Researcher: The target is a ChrR-like cupin domain-containing protein from Actinomycetota, possibly just one domain of it. The site spans its N-terminal loops and neighbouring strands, and the binder is a 70-residue minibinder.

Target sequence: MDIFKVHEENLEWVPADFPRAQMKVLYMDTRGGGQILLLHFDPYCDMPAHVHASSGEAAYVLEGELRQEGPEGEEVYPKGSFAFYPAGVDHGPYFTAEEGCTIISIFDGPLM

Starting binder: MPPLGHMEQFRAANGSLYTILAFGSAGRYYIWLIDEDGNQVKALRFDEDATVEEVLAKMEEVKEETRAIQ

A model of the two together, with the target as the first chain:
Amino acid sequence: MDIFKVHEENLEWVPADFPRAQMKVLYMDTRGGGQILLLHFDPYCDMPAHVHASSGEAAYVLEGELRQEGPEGEEVYPKGSFAFYPAGVDHGPYFTAEEGCTIISIFDGPLM
Amino acid sequence: MPPLGHMEQFRAANGSLYTILAFGSAGRYYIWLIDEDGNQVKALRFDEDATVEEVLAKMEEVKEETRAIQ
């Protein structure tokens, strides 16, 4: 495969796996099952806790904010926040407020 | 049903590089064609009842059309 280039602003948002969330596929590694996605969560989107059994996920907040209920109240993850979720580790739930959120997610293997 | 995740590059007759993606899960399949400058030049969304076989057949049709670009 030669160098692949894409301008994400020219890609269409398509529905993600749950309501009020959309994705853009930037890259898929069909041999290893890895993927690179942009994910957009509308304002007031609820993202249930989930796990990826066979892949780690790196997630970086590009715009807006992700929020999570913590023991001391809401935790807010603004632009520039980063997390890595190892395979098999639960993460979430998260939600958005008025700002919504856009992240880049990099999966190092199959999503299942 | 396992999700569909196919990404492939090929050259047209004029030498231009294209990338085709066929992806999604049952009821939500898409084909995207991206040119060498990174612009999406075709996007297809399939009806909920489309099968993987229909999506792959359409992918091959798009590839053949694109290969013929002079």

How do they meet?

Modeller: All the structures and outcomes here are computed rather than measured, so real binding may differ. The binder's strands lay M7, T19, L21, F23, Y30, W32 and I34 against a largely hydrophobic target surface that includes F4, V6, V14, M23, V25 and M28. Binder Q9 and R11 engage target D2, while the loop from D37 to Q40 meets target H7, N10 and L11. Each mutant is compared with the baseline, the best design so far.

Researcher: What does P2->E do, in the binder's N-terminal loop?

Modeller: Predicted affinity is about the same. Neither proline nor glutamate has a lasting target contact there, and a new contact between binder M1 and target M112 brings no evident benefit.

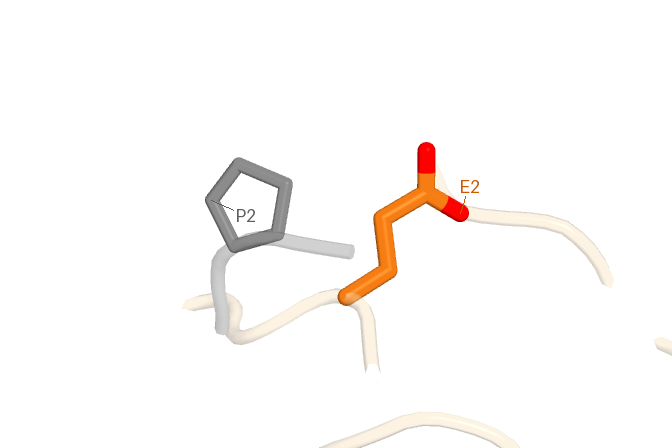
P2->E, with the old side chain gray and the new one orange; target residues, blue in close-ups, are too distant to appear here. Dashes in these pictures mark polar contacts in a single prediction; the description keeps to bonds found in a majority of the models.

Researcher: And E36->D, in a later loop?

Modeller: It performs similarly in silico. Both acidic side chains only graze target K5, so their length seems unimportant.

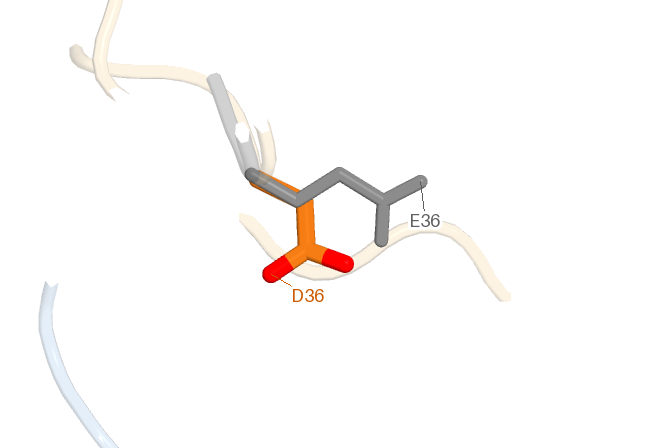
E36->D, with no target residue near enough to draw.

Researcher: What about R11->K, on the first strand?

Modeller: Predicted binding hardly changes. Lysine keeps the charge but loses arginine's salt bridge to target D2, which suggests that the bridge contributes little.

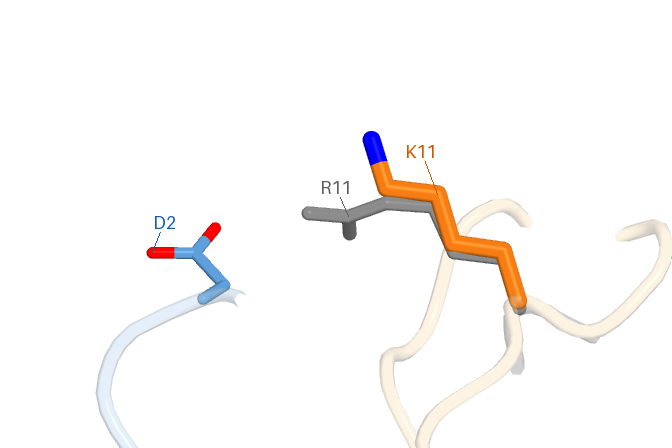
R11->K beside target D2.

Researcher: How does M7->H fare on that strand?

Modeller: It is expected to hurt. Methionine nestles among target M1, F4, Y27 and M28, a hydrophobic group suited to a flexible, nonpolar side chain. The more polar histidine may fit poorly, but its placement is too uncertain to describe. The starting design remains the baseline.

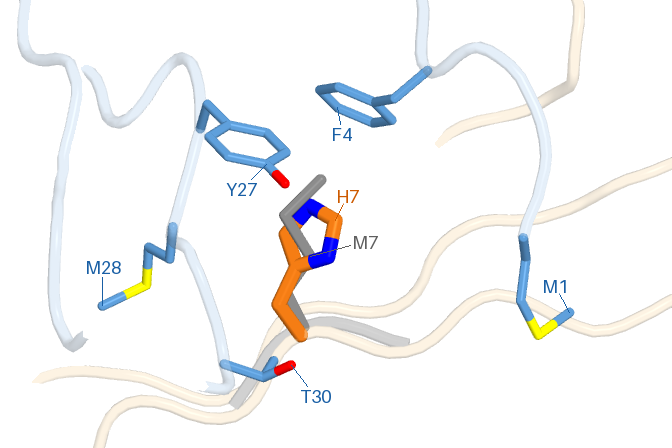
M7->H with target M1, F4, Y27, M28 and T30.

Researcher: What happens with F23->Y, on the second strand?

Modeller: Predicted affinity is higher, and this mutant becomes the baseline. Tyrosine keeps the ring's contacts with target M23, V25 and M28, and also touches and hydrogen-bonds to target Q35. Nearby, binder S25 hydrogen-bonds to the backbone of target P15, while binder A26 rests on P15 and bonds through its backbone to target D17. These gains apparently outweigh the loss of binder R28's bond to the target A16 backbone and of binder W32's contacts with target L11 and K24.

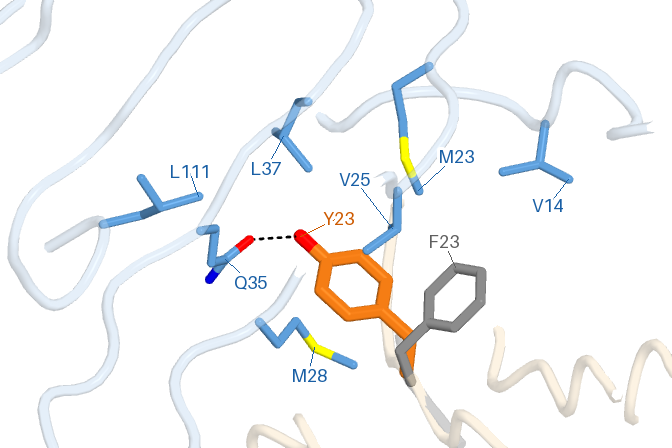
F23->Y among target residues including M23, V25, M28 and Q35.

Researcher: And G5->Q, on the first strand?

Modeller: This mutant underperforms in silico. Glycine only brushes target M28 and T30, whereas glutamine lies against target M28 and G33 and hydrogen-bonds to Q35 and the backbones of G33 and G34. Binder R28 also gains a salt bridge to target D17. However, binder S25 and A26 lose their hold on target P15 and D17, so the local gains may cost a more useful fit elsewhere.

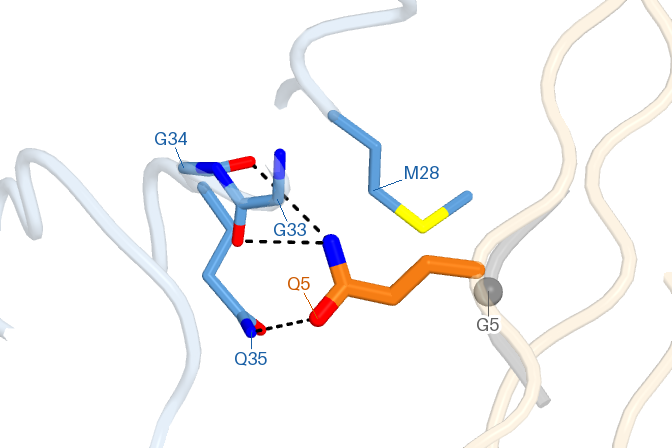
G5->Q with target M28, G33, G34 and Q35.

Researcher: What does W32->N do on the third strand?

Modeller: Predicted binding is much stronger, and N32 joins Y23 in the baseline. Tryptophan sits against target V14 and V25, while asparagine has no persistent target contact. Binder S25 now touches target M23, and binder Q40 hydrogen-bonds to the backbone of target N10, although Y23 loses target Q35. Removing the bulky ring may let the surrounding surfaces settle together, but the contacts alone don't explain so large a gain.

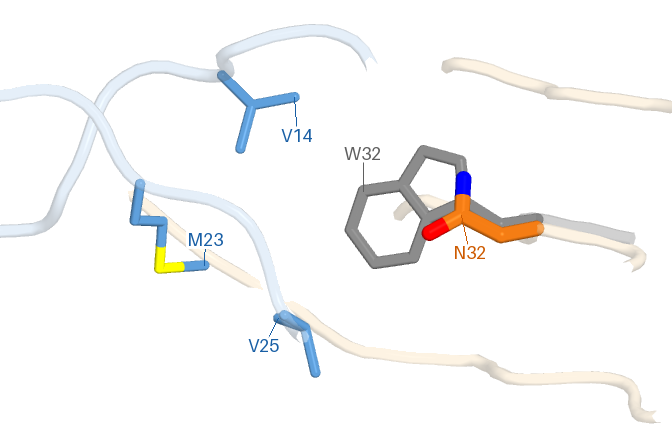
W32->N near target V14, M23 and V25.

Researcher: What if Y23->F restores the original residue in this baseline?

Modeller: Predicted affinity is far lower. Both rings contact target M23, V25 and M28, but binder S25 loses target P15 and M23, and A26 no longer rests on P15. New bonds from binder R28 to target A16, and from binder R45 to target E12 and W13, don't compensate. The baseline already lacks the Q35 bond, so tyrosine's hydroxyl may matter more for how the neighbouring segment sits.

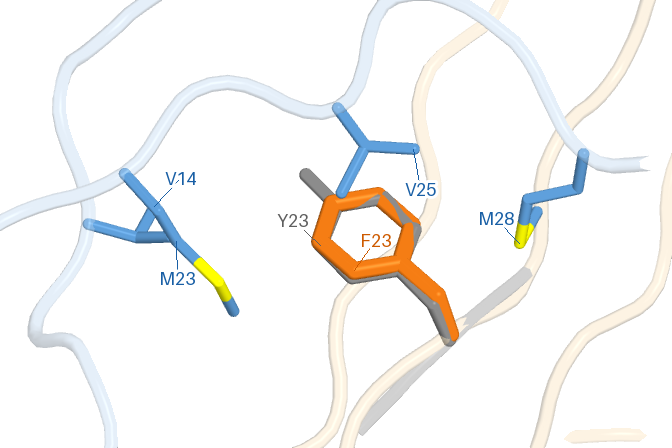
Y23->F with target V14, M23, V25 and M28.

Researcher: How about L17->V, on the second strand?

Modeller: The two are about level by the score. Leucine skims target D2 and I3, and the smaller valine skims only D2, so there seems little packing to lose.

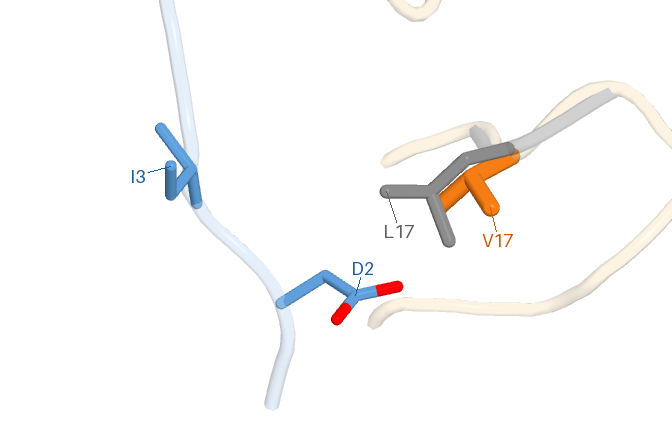
L17->V near target D2 and I3.

Researcher: And G38->N, in the loop after the third strand?

Modeller: It is expected to hurt considerably. Glycine makes a backbone-to-backbone hydrogen bond with target H7. Asparagine instead leans on target K5 and V6 and bonds through its backbone to N10, while the bonds from binder D37 to target H7 and binder Q40 to target N10 disappear. Glycine allows backbone angles that most residues resist, and this loop may depend on that freedom.

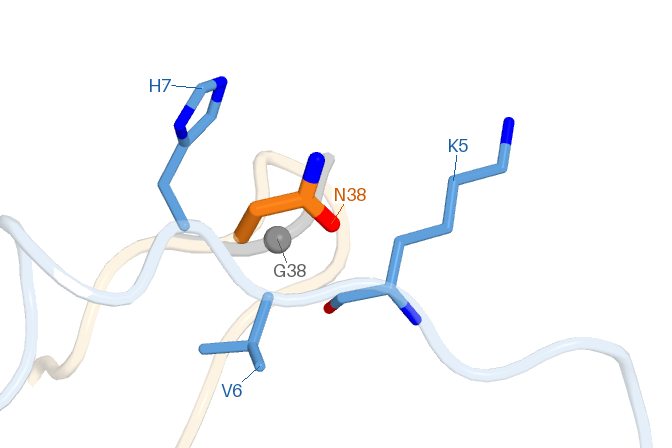
G38->N with target K5, V6 and H7.

Researcher: What does G5->Q do now that N32 is present?

Modeller: It is far inferior by the score. Glutamine again reaches target M28, G33 and G34, this time without bonding to Q35. Binder M7 gains a backbone bond to target T30, and binder R28 engages target A16 and D17. Yet binder S25 loses target P15 and M23, and A26 comes off P15. In both backgrounds, filling this space appears to disturb the same segment.

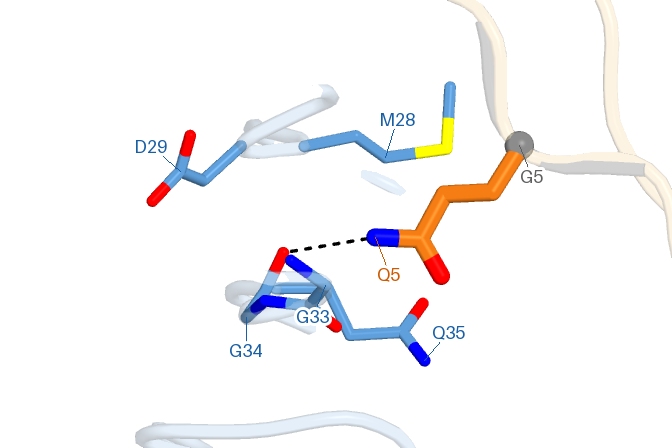
G5->Q with target M28, D29, G33, G34 and Q35.

Researcher: What about the loop substitution N39->I?

Modeller: Predicted affinity is essentially unchanged, so N39 stays. A hydrogen bond to target N10 gives way to nonpolar packing against target H7 and N10, apparently an even exchange.

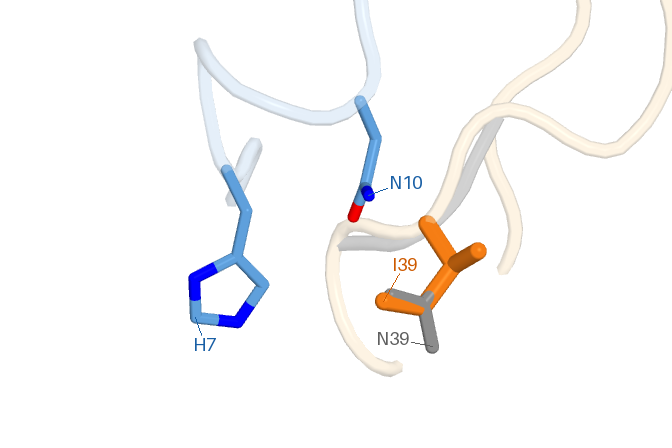
N39->I beside target H7 and N10.

Researcher: How does I34->L fare, on the third strand?

Modeller: Predicted binding is weaker. Both residues touch target F4 and V6, so the contacts don't explain the difference. Isoleucine branches closer to the backbone, which may better suit the strand or the shape of this patch.

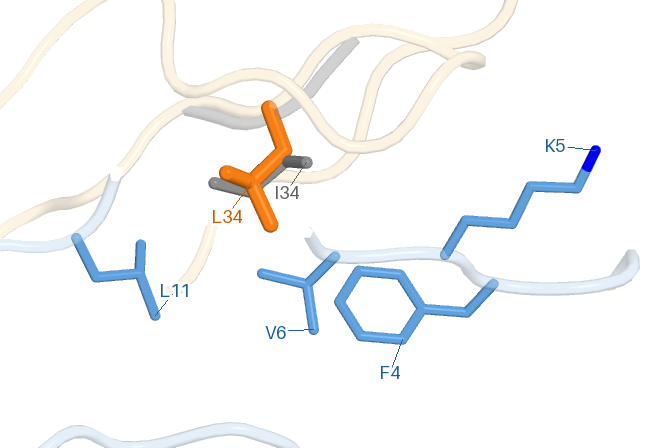
I34->L with target F4, K5, V6 and L11.

Researcher: And H6->E, on the first strand?

Modeller: It is expected to make little difference. Either side chain makes only glancing contact with target M28 and T30, probably too little for the added charge to matter.

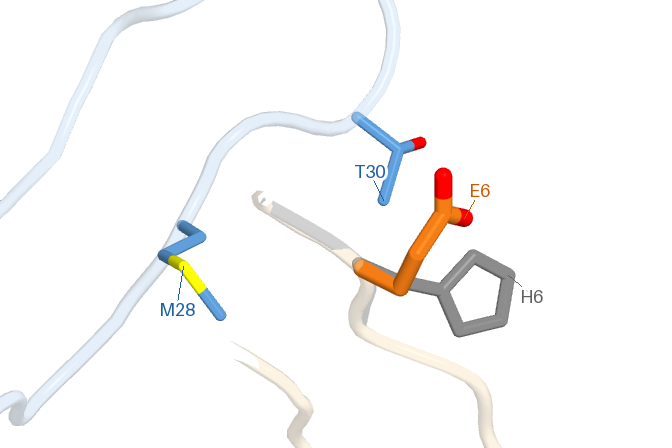
H6->E near target M28 and T30.

Researcher: What does E53->D do in the binder's helix?

Modeller: The mutant roughly matches the baseline in silico. The charge is preserved, and neither residue consistently reaches the target.

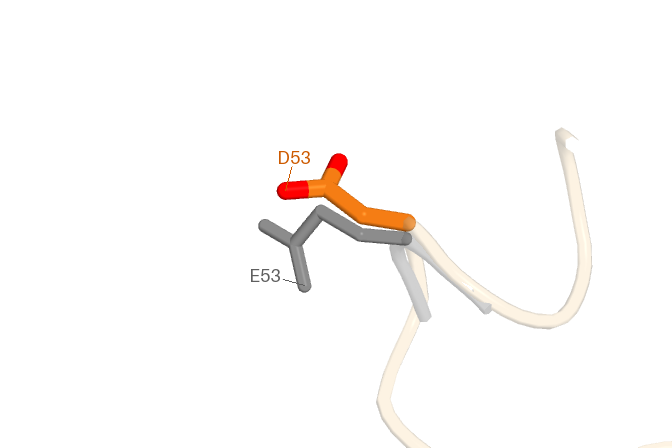
E53->D, with no target residue close enough to show.

Researcher: What happens with Y23->Q, on the second strand?

Modeller: Predicted binding is much weaker. Glutamine still meets target V25 and M28 but loses target M23. Binder S25 and A26 also come away from target P15, and S25 from target M23, though binder R45 gains a bond to the target W13 backbone. Taken with the phenylalanine result, this suggests that the position needs both an aromatic ring and a polar tip.

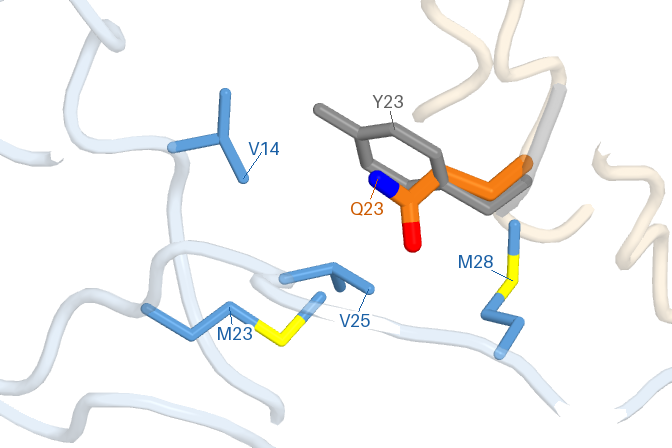
Y23->Q with target V14, M23, V25 and M28.

Researcher: And Y30->H, on the third strand?

Modeller: It underperforms by a wide margin in silico. Histidine keeps tyrosine's contact with target V14, but binder S25 loses target P15 and M23, and A26 slips off P15. The larger tyrosine ring may help hold that neighbouring segment in place.

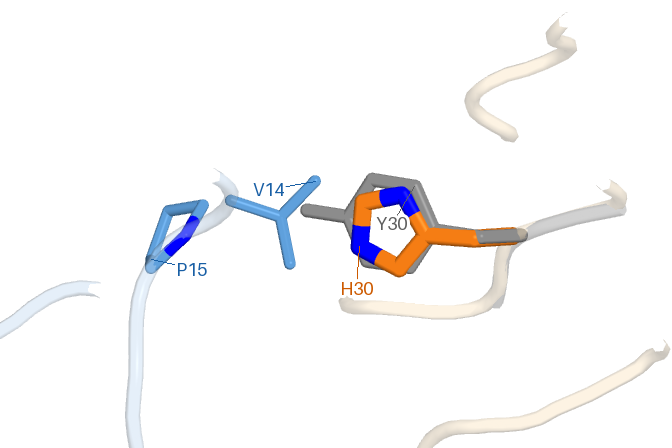
Y30->H beside target V14 and P15.

Researcher: Which design is best overall?

Modeller: The one carrying F23->Y + W32->N, whose predicted affinity is far higher than the starting design's and whose interface is modelled with confidence.

Final binder: MPPLGHMEQFRAANGSLYTILAYGSAGRYYINLIDEDGNQVKALRFDEDATVEEVLAKMEEVKEETRAIQ

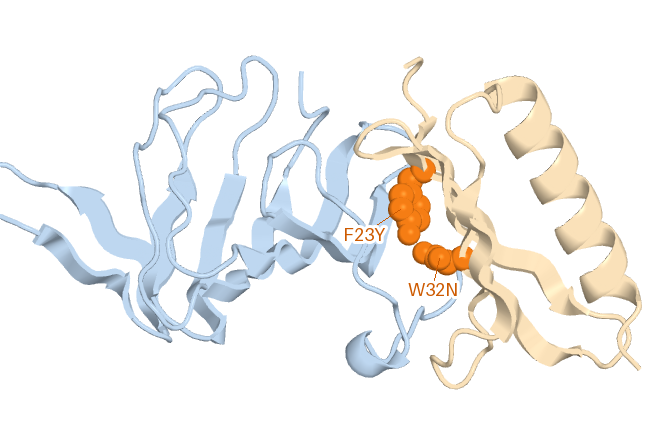
The final complex, with the target pale blue, the binder pale orange and the side chains from F23->Y + W32->N as orange spheres.

Researcher: What does this target want from a binder?

Modeller: The predictions favor a largely hydrophobic strand face, with flexible M7 among target M1, F4, Y27 and M28, beta-branched I34 against target F4 and V6, and Y30 against target V14. At binder position 23, they prefer tyrosine over phenylalanine or glutamine for covering target M23, V25 and M28. At position 32, they prefer the smaller, polar asparagine to tryptophan, even without a lasting contact.

They also favor keeping binder S25 and A26 against target P15, and G38 paired with the backbone of target H7. The S25 and A26 contacts recur as a warning sign, vanishing in several mutants with weaker predicted binding, even those that gain contacts elsewhere.

The substitutions at binder positions 2, 6, 11, 17, 36, 39 and 53 appear neutral. Those to avoid, by these predictions, are glutamine in place of G5, asparagine in place of G38, histidine at 7 or 30, leucine at 34, and losing either the ring or the hydroxyl of Y23.